# A helical minibinder against the RNA polymerase subunit RPABC3

A binder at this site must cover a surface built largely from β-strands, where greasy and aromatic side chains lie among charged ones and exposed backbone. The chemical problem is to bury the nonpolar patches without leaving polar groups stripped of water and unpartnered. The target is RPABC3, a subunit shared by RNA polymerases I, II and III, here from saccharomyceta.

Target sequence: MSGNGSDATLFEESFNVTEFDQSKYDRVARISATSSDESTILTLDINVELIQLGIGQNMTVMIATSLALDGSKSEEKGWRDTSKGNQPAEPTLADMYDYVCYGKIYKFEDGDDGKNIKVYASFGGLLLSLNGPYKKLTSLRVDYIYLLVKRQ

Starting binder, a helical protein of 71 residues: MTKEEILKEYFEYSYDSFKEVFGLEQEELLELIKKDARETGLGKRNKLLEELGITEEDIEEAIKKFIKEKQ

In silico complex, binder last:
Amino acid sequence: MSGNGSDATLFEESFNVTEFDQSKYDRVARISATSSDESTILTLDINVELIQLGIGQNMTVMIATSLALDGSKSEEKGWRDTSKGNQPAEPTLADMYDYVCYGKIYKFEDGDDGKNIKVYASFGGLLLSLNGPYKKLTSLRVDYIYLLVKRQ
Amino acid sequence: MTKEEILKEYFEYSYDSFKEVFGLEQEELLELIKKDARETGLGKRNKLLEELGITEEDIEEAIKKFIKEKQ
Repeated sequence: MSGNGSDATLFEESFNVTEFDQSKYDRVARISATSSDESTILTLDINVELIQLGIGQNMTVMIATSLALDGSKSEEKGWRDTSKGNQPAEPTLADMYDYVCYGKIYKFEDGDDGKNIKVYASFGGLLLSLNGPYKKLTSLRVDYIYLLVKRQ
Repeated sequence: MTKEEILKEYFEYSYDSFKEVFGLEQEELLELIKKDARETGLGKRNKLLEELGITEEDIEEAIKKFIKEKQ
């Protein structure tokens, strides 16, 4: 069990939502969240019709390069529902999460104290930022990724 | 809400967010937004997009309209 899928998983942490702002747009909200160990701050633009996240909500956030459950790399770009006809689709990592997006990491910035970095990604125009210790964020690079969020 | 209104809202949000984060000149910013819209996607179970049948052609048309509006 251990080690499986670790090559495809670049980041996985538990967060608690601390801010929610839907004041400007009807279908998009910006949330802020703090990791359980309080080392990492996340901001994320969400499509509120796909997931309900309010202040105080715990969630698991994962960043991965593949949705395959065995951790293999997929050559198919993007997320697709593969079920057709009367047969169910083969399970993927997306089946275990509530909110799944396909996007790209665009930018890294050094933090003020030299220990943190900020990472910026976009998922169809909805931004993610992570600000945390670079030891936790070292696997992230400019690359196409999946963002997966599960409510806890 | 129409698919055009939905897509316009996403592009407006993307423009504001990318401008703040990347600090690019207008032309480069719009090119980045176009590339992002073509290469990335929205999340699982977007009921409105599925119900409206929003296609790649719809997205491409929305990109063109948005770019023209910002120029």

Every structure and effect described here is computed, and none rests on a binding measurement. Each mutant is built on the running best and compared with it. Mutated residues always belong to the binder, and the residues they touch belong to the target.

## Helix 1 and helix 3 against the strands

The first mutant changes Tyr10 to Ile and Leu48 to Gln. Tyr10 rests on the target's Val28 and hydrogen-bonds to Asn47, while Leu48 lies against Glu49. Predicted affinity is higher, and this becomes the running best. Ile10 only grazes Gly124, but Gln48 hydrogen-bonds to both Asn47 and Glu49. An amide plausibly suits these polar partners better than leucine does, though either mutation could be responsible.

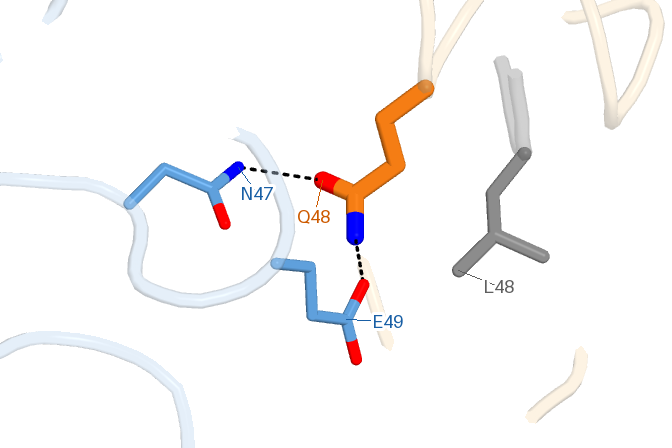
Leu48 to Gln beside the target's Asn47 and Glu49, with the old binder laid onto the new pose, the old side chain gray, the new one orange and target residues blue. Dashes in these pictures mark polar contacts in a single prediction; only those that persist from model to model count as bonds in the text.

Next come Phe11 to Tyr and Tyr13 to Met. Phe11 has no lasting partner, whereas Tyr13 touches Tyr25, Val28, Asp45, Gly125 and Leu126 and hydrogen-bonds to Asp45. The pair gives much higher predicted affinity and is carried forward. Tyr11 just brushes Gly124. Met13 gives up the hydrogen bond and lies against Tyr25, Val28, Arg30 and Asp45, while the binder's Glu5 and Ile6 engage the target's Arg27. A flexible chain may let helix 1 seat better than a rigid ring does, although methionine is not tested alone.

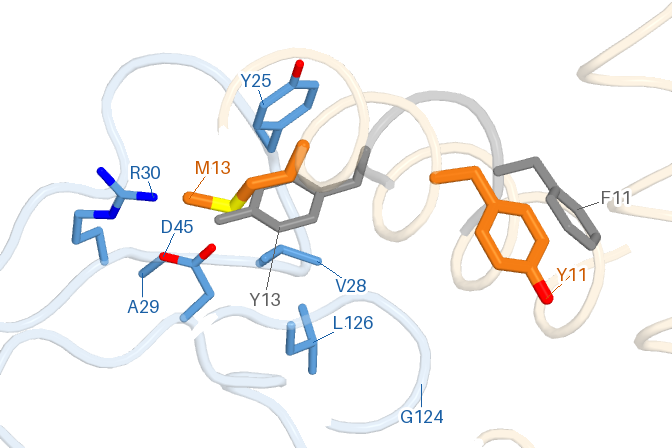
Tyr13 to Met and Phe11 to Tyr, with the target's Tyr25, Val28, Arg30, Asp45 and Gly124.

## Contacts with Tyr106, Trp79 and Ser122

Leu32, which meets the target's Tyr106, goes to Trp, and Lys47, which lies along Trp79, goes to Asn. Predicted affinity is lower, so neither is kept. Trp32 finds no partner beyond Tyr106, and Asn47 only skims Trp79 and Val100. A short polar side chain may cover the indole less well than lysine's methylene groups, or the added bulk at position 32 may be the cost.

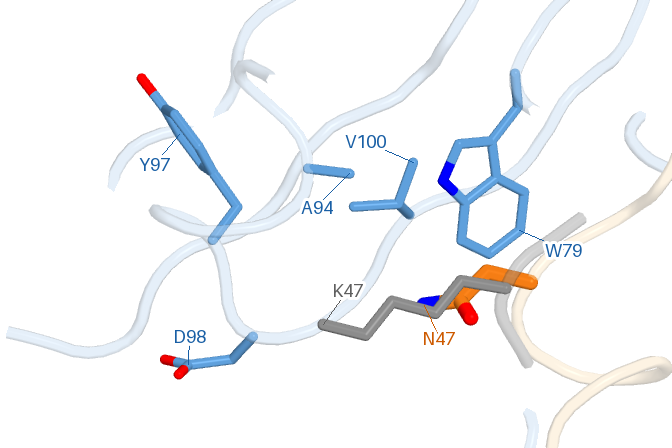
Lys47 to Asn near the target's Trp79 and Val100.

Met13 to Phe is paired with Phe18 to Leu. Met13 sits among Tyr25, Val28, Arg30 and Asp45, and Phe18 covers Ser122. This mutant has much lower predicted affinity and is dropped. Phe13 loses Arg30, and Leu18 leaves Ser122 for a faint contact with Leu127. The ring may be too stiff at one position and the leucine too small at the other.

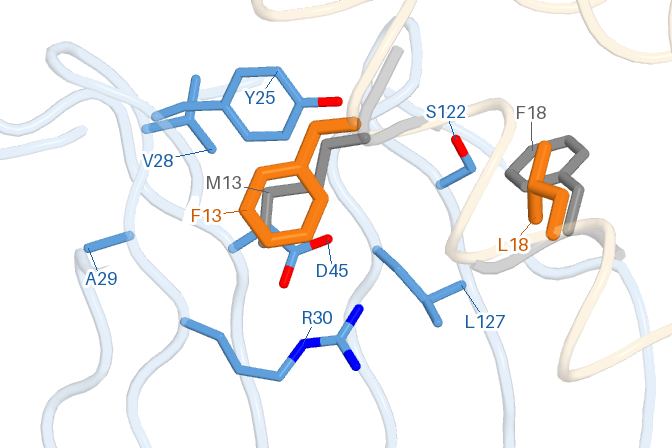
Met13 to Phe and Phe18 to Leu, with the target's Tyr25, Val28, Arg30, Asp45, Ser122 and Leu127.

Another mutant takes Phe18, the partner of Ser122, to Leu and changes Leu52, which touches the target's Leu50, to Asp. Predicted affinity is far lower, and the running best stands. Leu18 again hardly reaches Leu127, and Asp52 nearly loses Leu50, a poor neighbor for a carboxylate. Large losses in both Leu18 mutants suggest that the ring matters, though each carries another plausible cause.

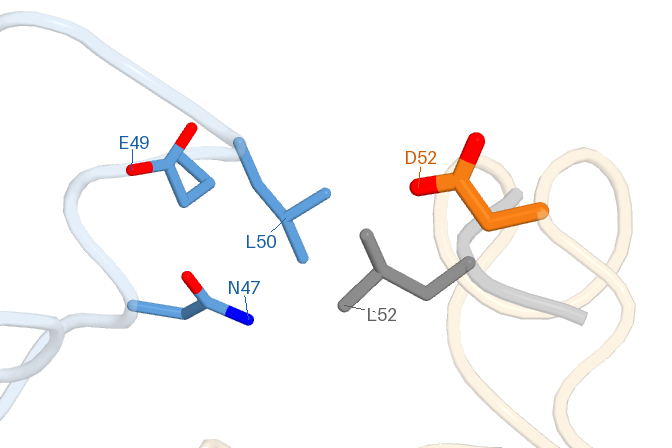
Leu52 to Asp beside the target's Asn47, Glu49 and Leu50.

## The loop leading into helix 3

Leu42 to Gly and Glu51 to Lys alter residues with no persistent target contact in the running best. Predicted affinity is essentially unchanged, and the mutations are not adopted. Neither new residue engages the target, which probably explains the tolerance, although the binder's Lys47 picks up a hydrogen bond to the backbone of the target's Ala94.

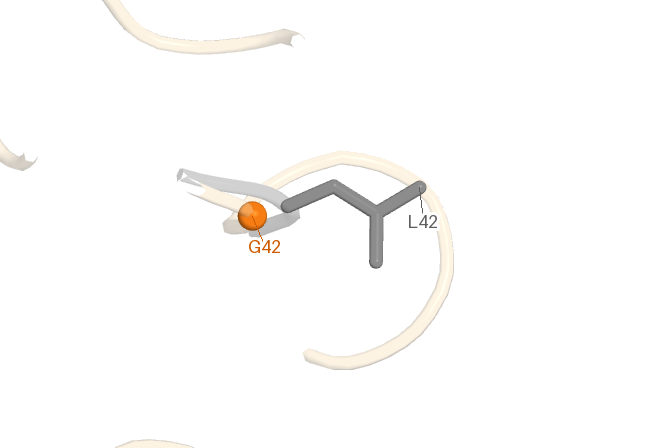
Leu42 to Gly, with no target residue near enough to draw.

Arg45, which leans on Tyr102, becomes Lys, and Leu49, which has no regular partner, becomes Phe. The result is about the same predicted affinity, so the running best stays. Lys45 keeps Tyr102, Phe49 reaches Gly124, and the binder's Asn46 gains a hydrogen bond to the Tyr102 backbone. These added contacts bring no evident net benefit.

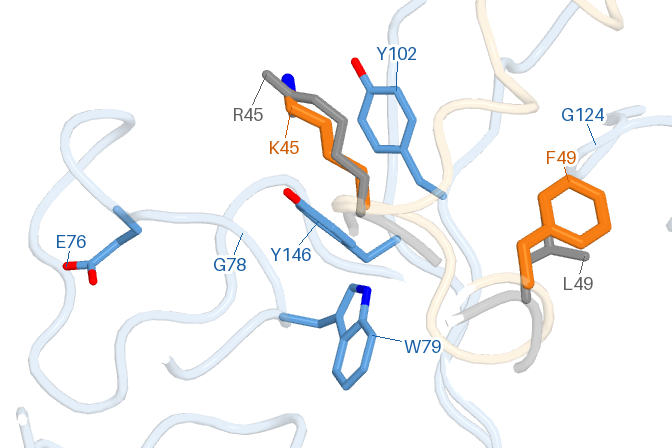
Arg45 to Lys and Leu49 to Phe, with the target's Trp79, Tyr102 and Gly124.

## The Tyr106 patch and the Gly125 turn

Phe22 to Tyr comes with Glu50 to Arg. Phe22 lies against Tyr106 and Lys107, while Glu50 has no settled contact. Predicted affinity is much lower, and both are discarded. Tyr22 keeps the same partners and Arg50 reaches Trp79 and Asp81, but the binder's Leu32 and Asp36 lose the target's Tyr106, including the hydrogen bond from Asp36. The added hydroxyl may disturb this cluster, though Arg50 cannot be cleared.

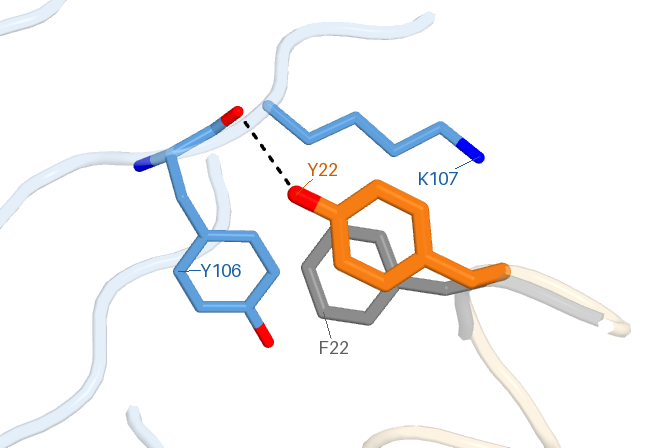
Phe22 to Tyr beside the target's Tyr106 and Lys107.

Ile10, now resting on Gly125 and Leu126, changes to Ser, and Lys47, against Trp79, changes to Tyr. Lower predicted affinity leaves the running best in place. The binder shifts on the target: Ser10 holds no contact, and Tyr47 meets Leu126 instead of Trp79. Losing nonpolar bulk at position 10 may loosen helix 1, but the movement makes blame hard to assign.

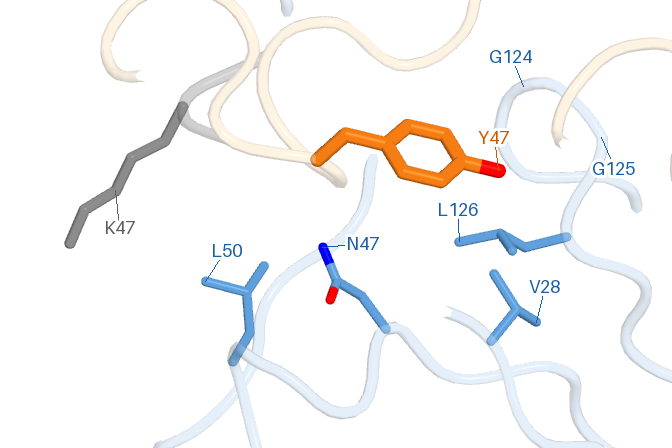
Lys47 to Tyr near the target's Val28, Asn47 and Leu126, with the old binder laid onto the new pose.

## The Tyr25 loop and the Trp79 patch

Glu9 to Lys and Glu12 to Ile both fall on helix 1. Both glutamates touch Tyr25, and Glu9 also hydrogen-bonds to the backbone of Asp26 and Arg27, despite the nearby negative charge of Asp26. Predicted affinity is far lower, and the mutant is set aside. Its position on the target is too uncertain for contacts to be read. One possible reason is that lysine cannot accept hydrogen bonds from backbone amides as a carboxylate can.

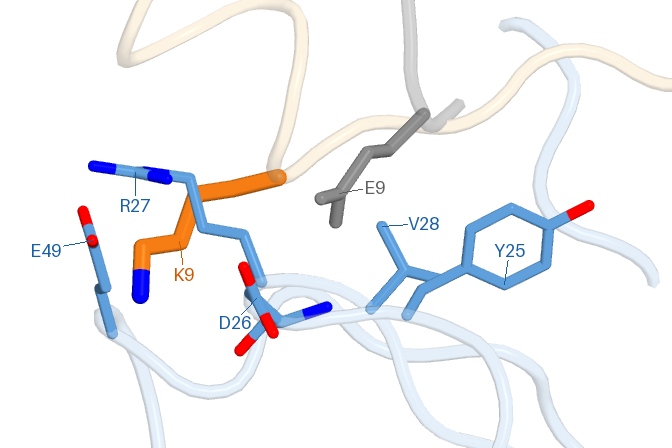
Glu9 to Lys beside the target's Tyr25, Asp26 and Arg27, with the mutant laid onto the earlier design's pose.

Lys47, in contact with Trp79, is replaced by Pro, together with Leu49 to Phe at a position without a steady partner. Predicted affinity is higher, making this the running best. Pro47 nestles against Trp79, Val100 and Cys101, and Phe49 covers Gly124. On helix 1, Met13 adds the target's Ala29 and Leu126, and Glu20 forms a salt bridge with the target's Arg30. Since Phe49 brought no gain alongside Lys45, proline is the likelier contributor. Its compact ring suits a nonpolar patch and is easily accommodated at the start of a helix.

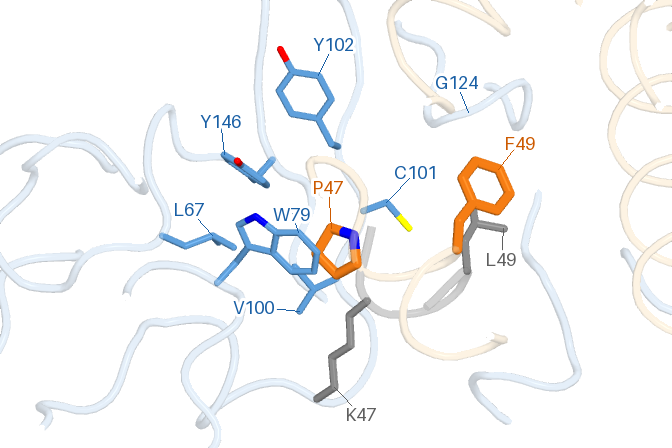
Lys47 to Pro and Leu49 to Phe, with the target's Trp79, Val100, Cys101 and Gly124.

Glu9 to Lys is then combined with Glu50 to Arg. Glu9 holds the backbone of Asp26 and Arg27, and Glu50 now touches Trp79. The mutant shows much lower predicted affinity and goes no further. Lys9 only grazes Asp26 and Val28, Arg50 leaves Trp79, and the binder's Glu5 loses its salt bridge to the target's Arg27. The backbone hydrogen bonds may outweigh any repulsion from Asp26, but Arg50 also appeared in an earlier large loss.

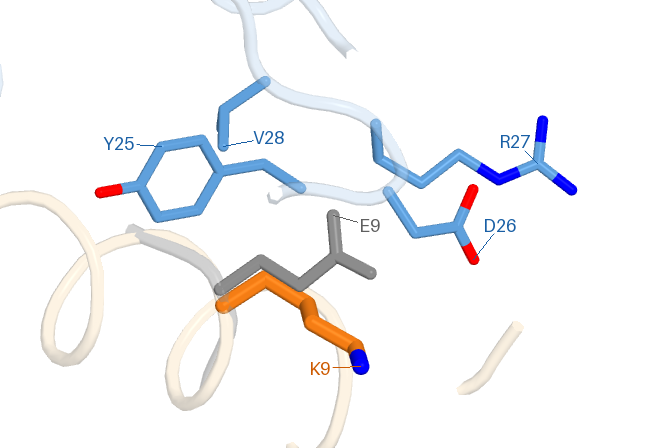
Glu9 to Lys near the target's Tyr25, Asp26, Arg27 and Val28.

Met13 to Leu accompanies the reversion of Pro47 to Lys. Met13 spans Tyr25, Val28, Ala29, Asp45 and Leu126, while Pro47 meets Trp79, Val100 and Cys101. Predicted affinity is far lower, so Met13 and Pro47 remain. Leu13 misses Ala29 and Leu126, and Lys47 loses Cys101 while hydrogen-bonding to the Ala94 backbone. Branched leucine may lack methionine's reach, though losing proline could account for part of the drop.

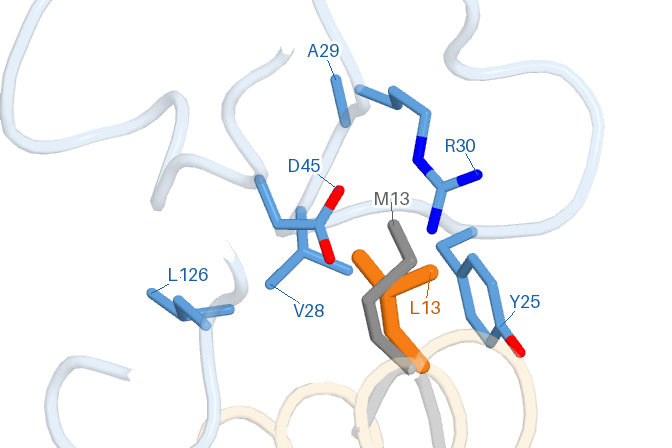
Met13 to Leu among the target's Tyr25, Val28, Ala29, Asp45 and Leu126.

## Around Tyr102 and Asp45

Arg45 to Lys, at the Tyr102 contact, is tried with Lys64 to Glu, which has no target partner. Predicted affinity hardly moves, and the running best is retained. Lys45 still lies on Tyr102, and Glu64 stays clear of the target. Either long, basic side chain seems able to serve against this ring.

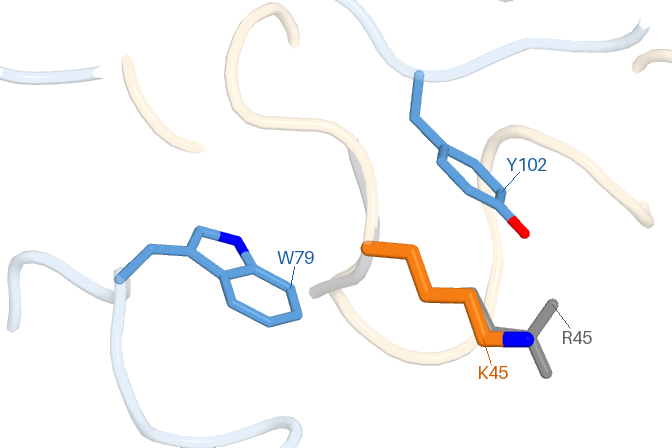
Arg45 to Lys beside the target's Trp79 and Tyr102.

Glu9 to Tyr and Arg45 to Tyr replace the partners of the Asp26–Arg27 backbone and of Tyr102, respectively. Much lower predicted affinity rules the pair out. Tyr9 touches Asp26 without the hydrogen bonds, and the binder's Glu5 and Ile6 let go of the target's Arg27. Tyr45 leaves Tyr102 for Gly78 and Trp79, hydrogen-bonding to the latter's backbone. Every mutant lacking Glu9 fares badly, which implicates its carboxylate without isolating it.

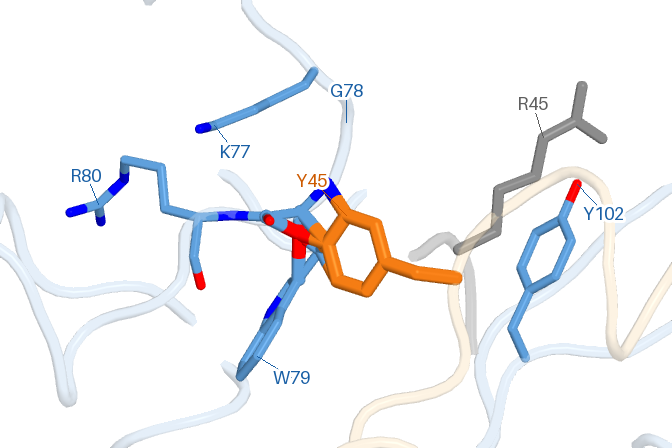
Arg45 to Tyr near the target's Gly78, Trp79 and Tyr102.

Ser17 to Arg is paired with Asn46 to Trp. Ser17 hydrogen-bonds to Arg30 and Asp45 and touches Leu127, while Asn46 meets Cys101 and Tyr102 and bonds to the Tyr102 backbone. Predicted affinity is much lower, and neither is kept. Arg17 forms a salt bridge with Asp45 and a hydrogen bond to Thr43, but brings its positive charge close to Arg30. Trp46 keeps the old contacts and adds Phe123. The binder's Met13 and Phe49 lose the target's Leu126 and Gly124, respectively, suggesting that the extra bulk disrupts neighboring packing.

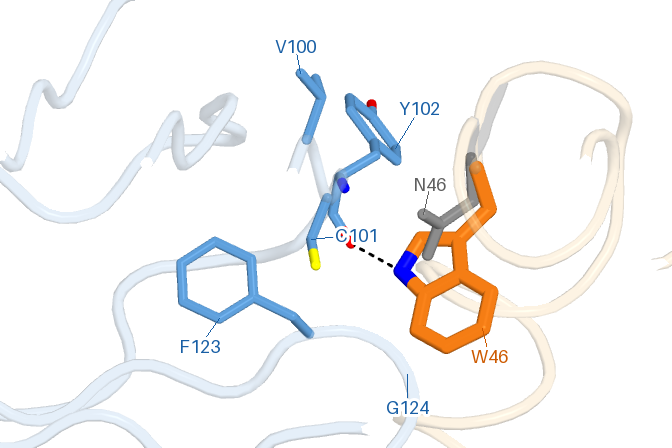
Asn46 to Trp among the target's Val100, Cys101, Tyr102, Phe123 and Gly124.

## The whole interface

The best design overall is the Pro47 and Phe49 mutant, which also carries Ile10, Tyr11, Met13 and Gln48. Its predicted affinity is much higher than that of the starting binder, and its interface is modelled with confidence.

Final sequence: MTKEEILKEIYEMSYDSFKEVFGLEQEELLELIKKDARETGLGKRNPQFEELGITEEDIEEAIKKFIKEKQ

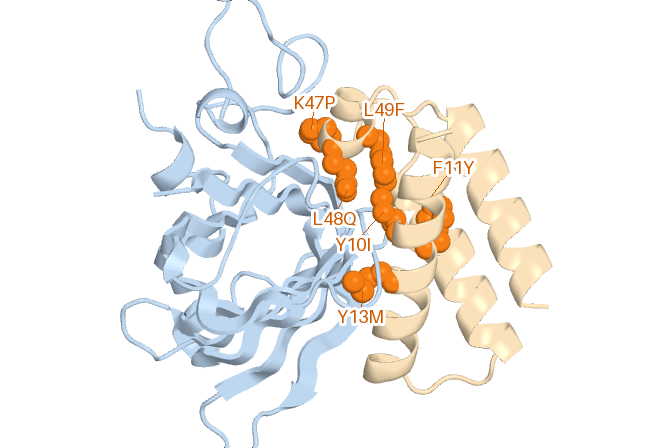
The final complex, with the target pale blue, the binder pale orange and side chains that differ from the start as orange spheres.

Because mutations come in pairs, preferences at single positions remain inferences. On helix 1, the predictions favor a carboxylate at position 9 for the target's Asp26–Arg27 backbone, nonpolar bulk at 10 against Leu126, and flexible methionine at 13 between Tyr25, Val28 and Leu126. They also favor a small polar residue at 17 beside Arg30 and Asp45, and phenylalanines at 18 and 22 against Ser122 and Tyr106. The binder's Leu32 and Asp36 complete the cluster around that tyrosine.

Around helix 3, the predictions favor arginine or lysine at 45 against the target's Tyr102, proline at 47 against Trp79, glutamine at 48 near polar and backbone groups, and leucine at 52 against Leu50. Binder positions 42, 51 and 64 appear tolerant. The changes to avoid are those that sacrifice the Glu9 hydrogen bonds, shrink nonpolar contacts, place arginine at 17 or 50, or put tryptophan at 32 or 46.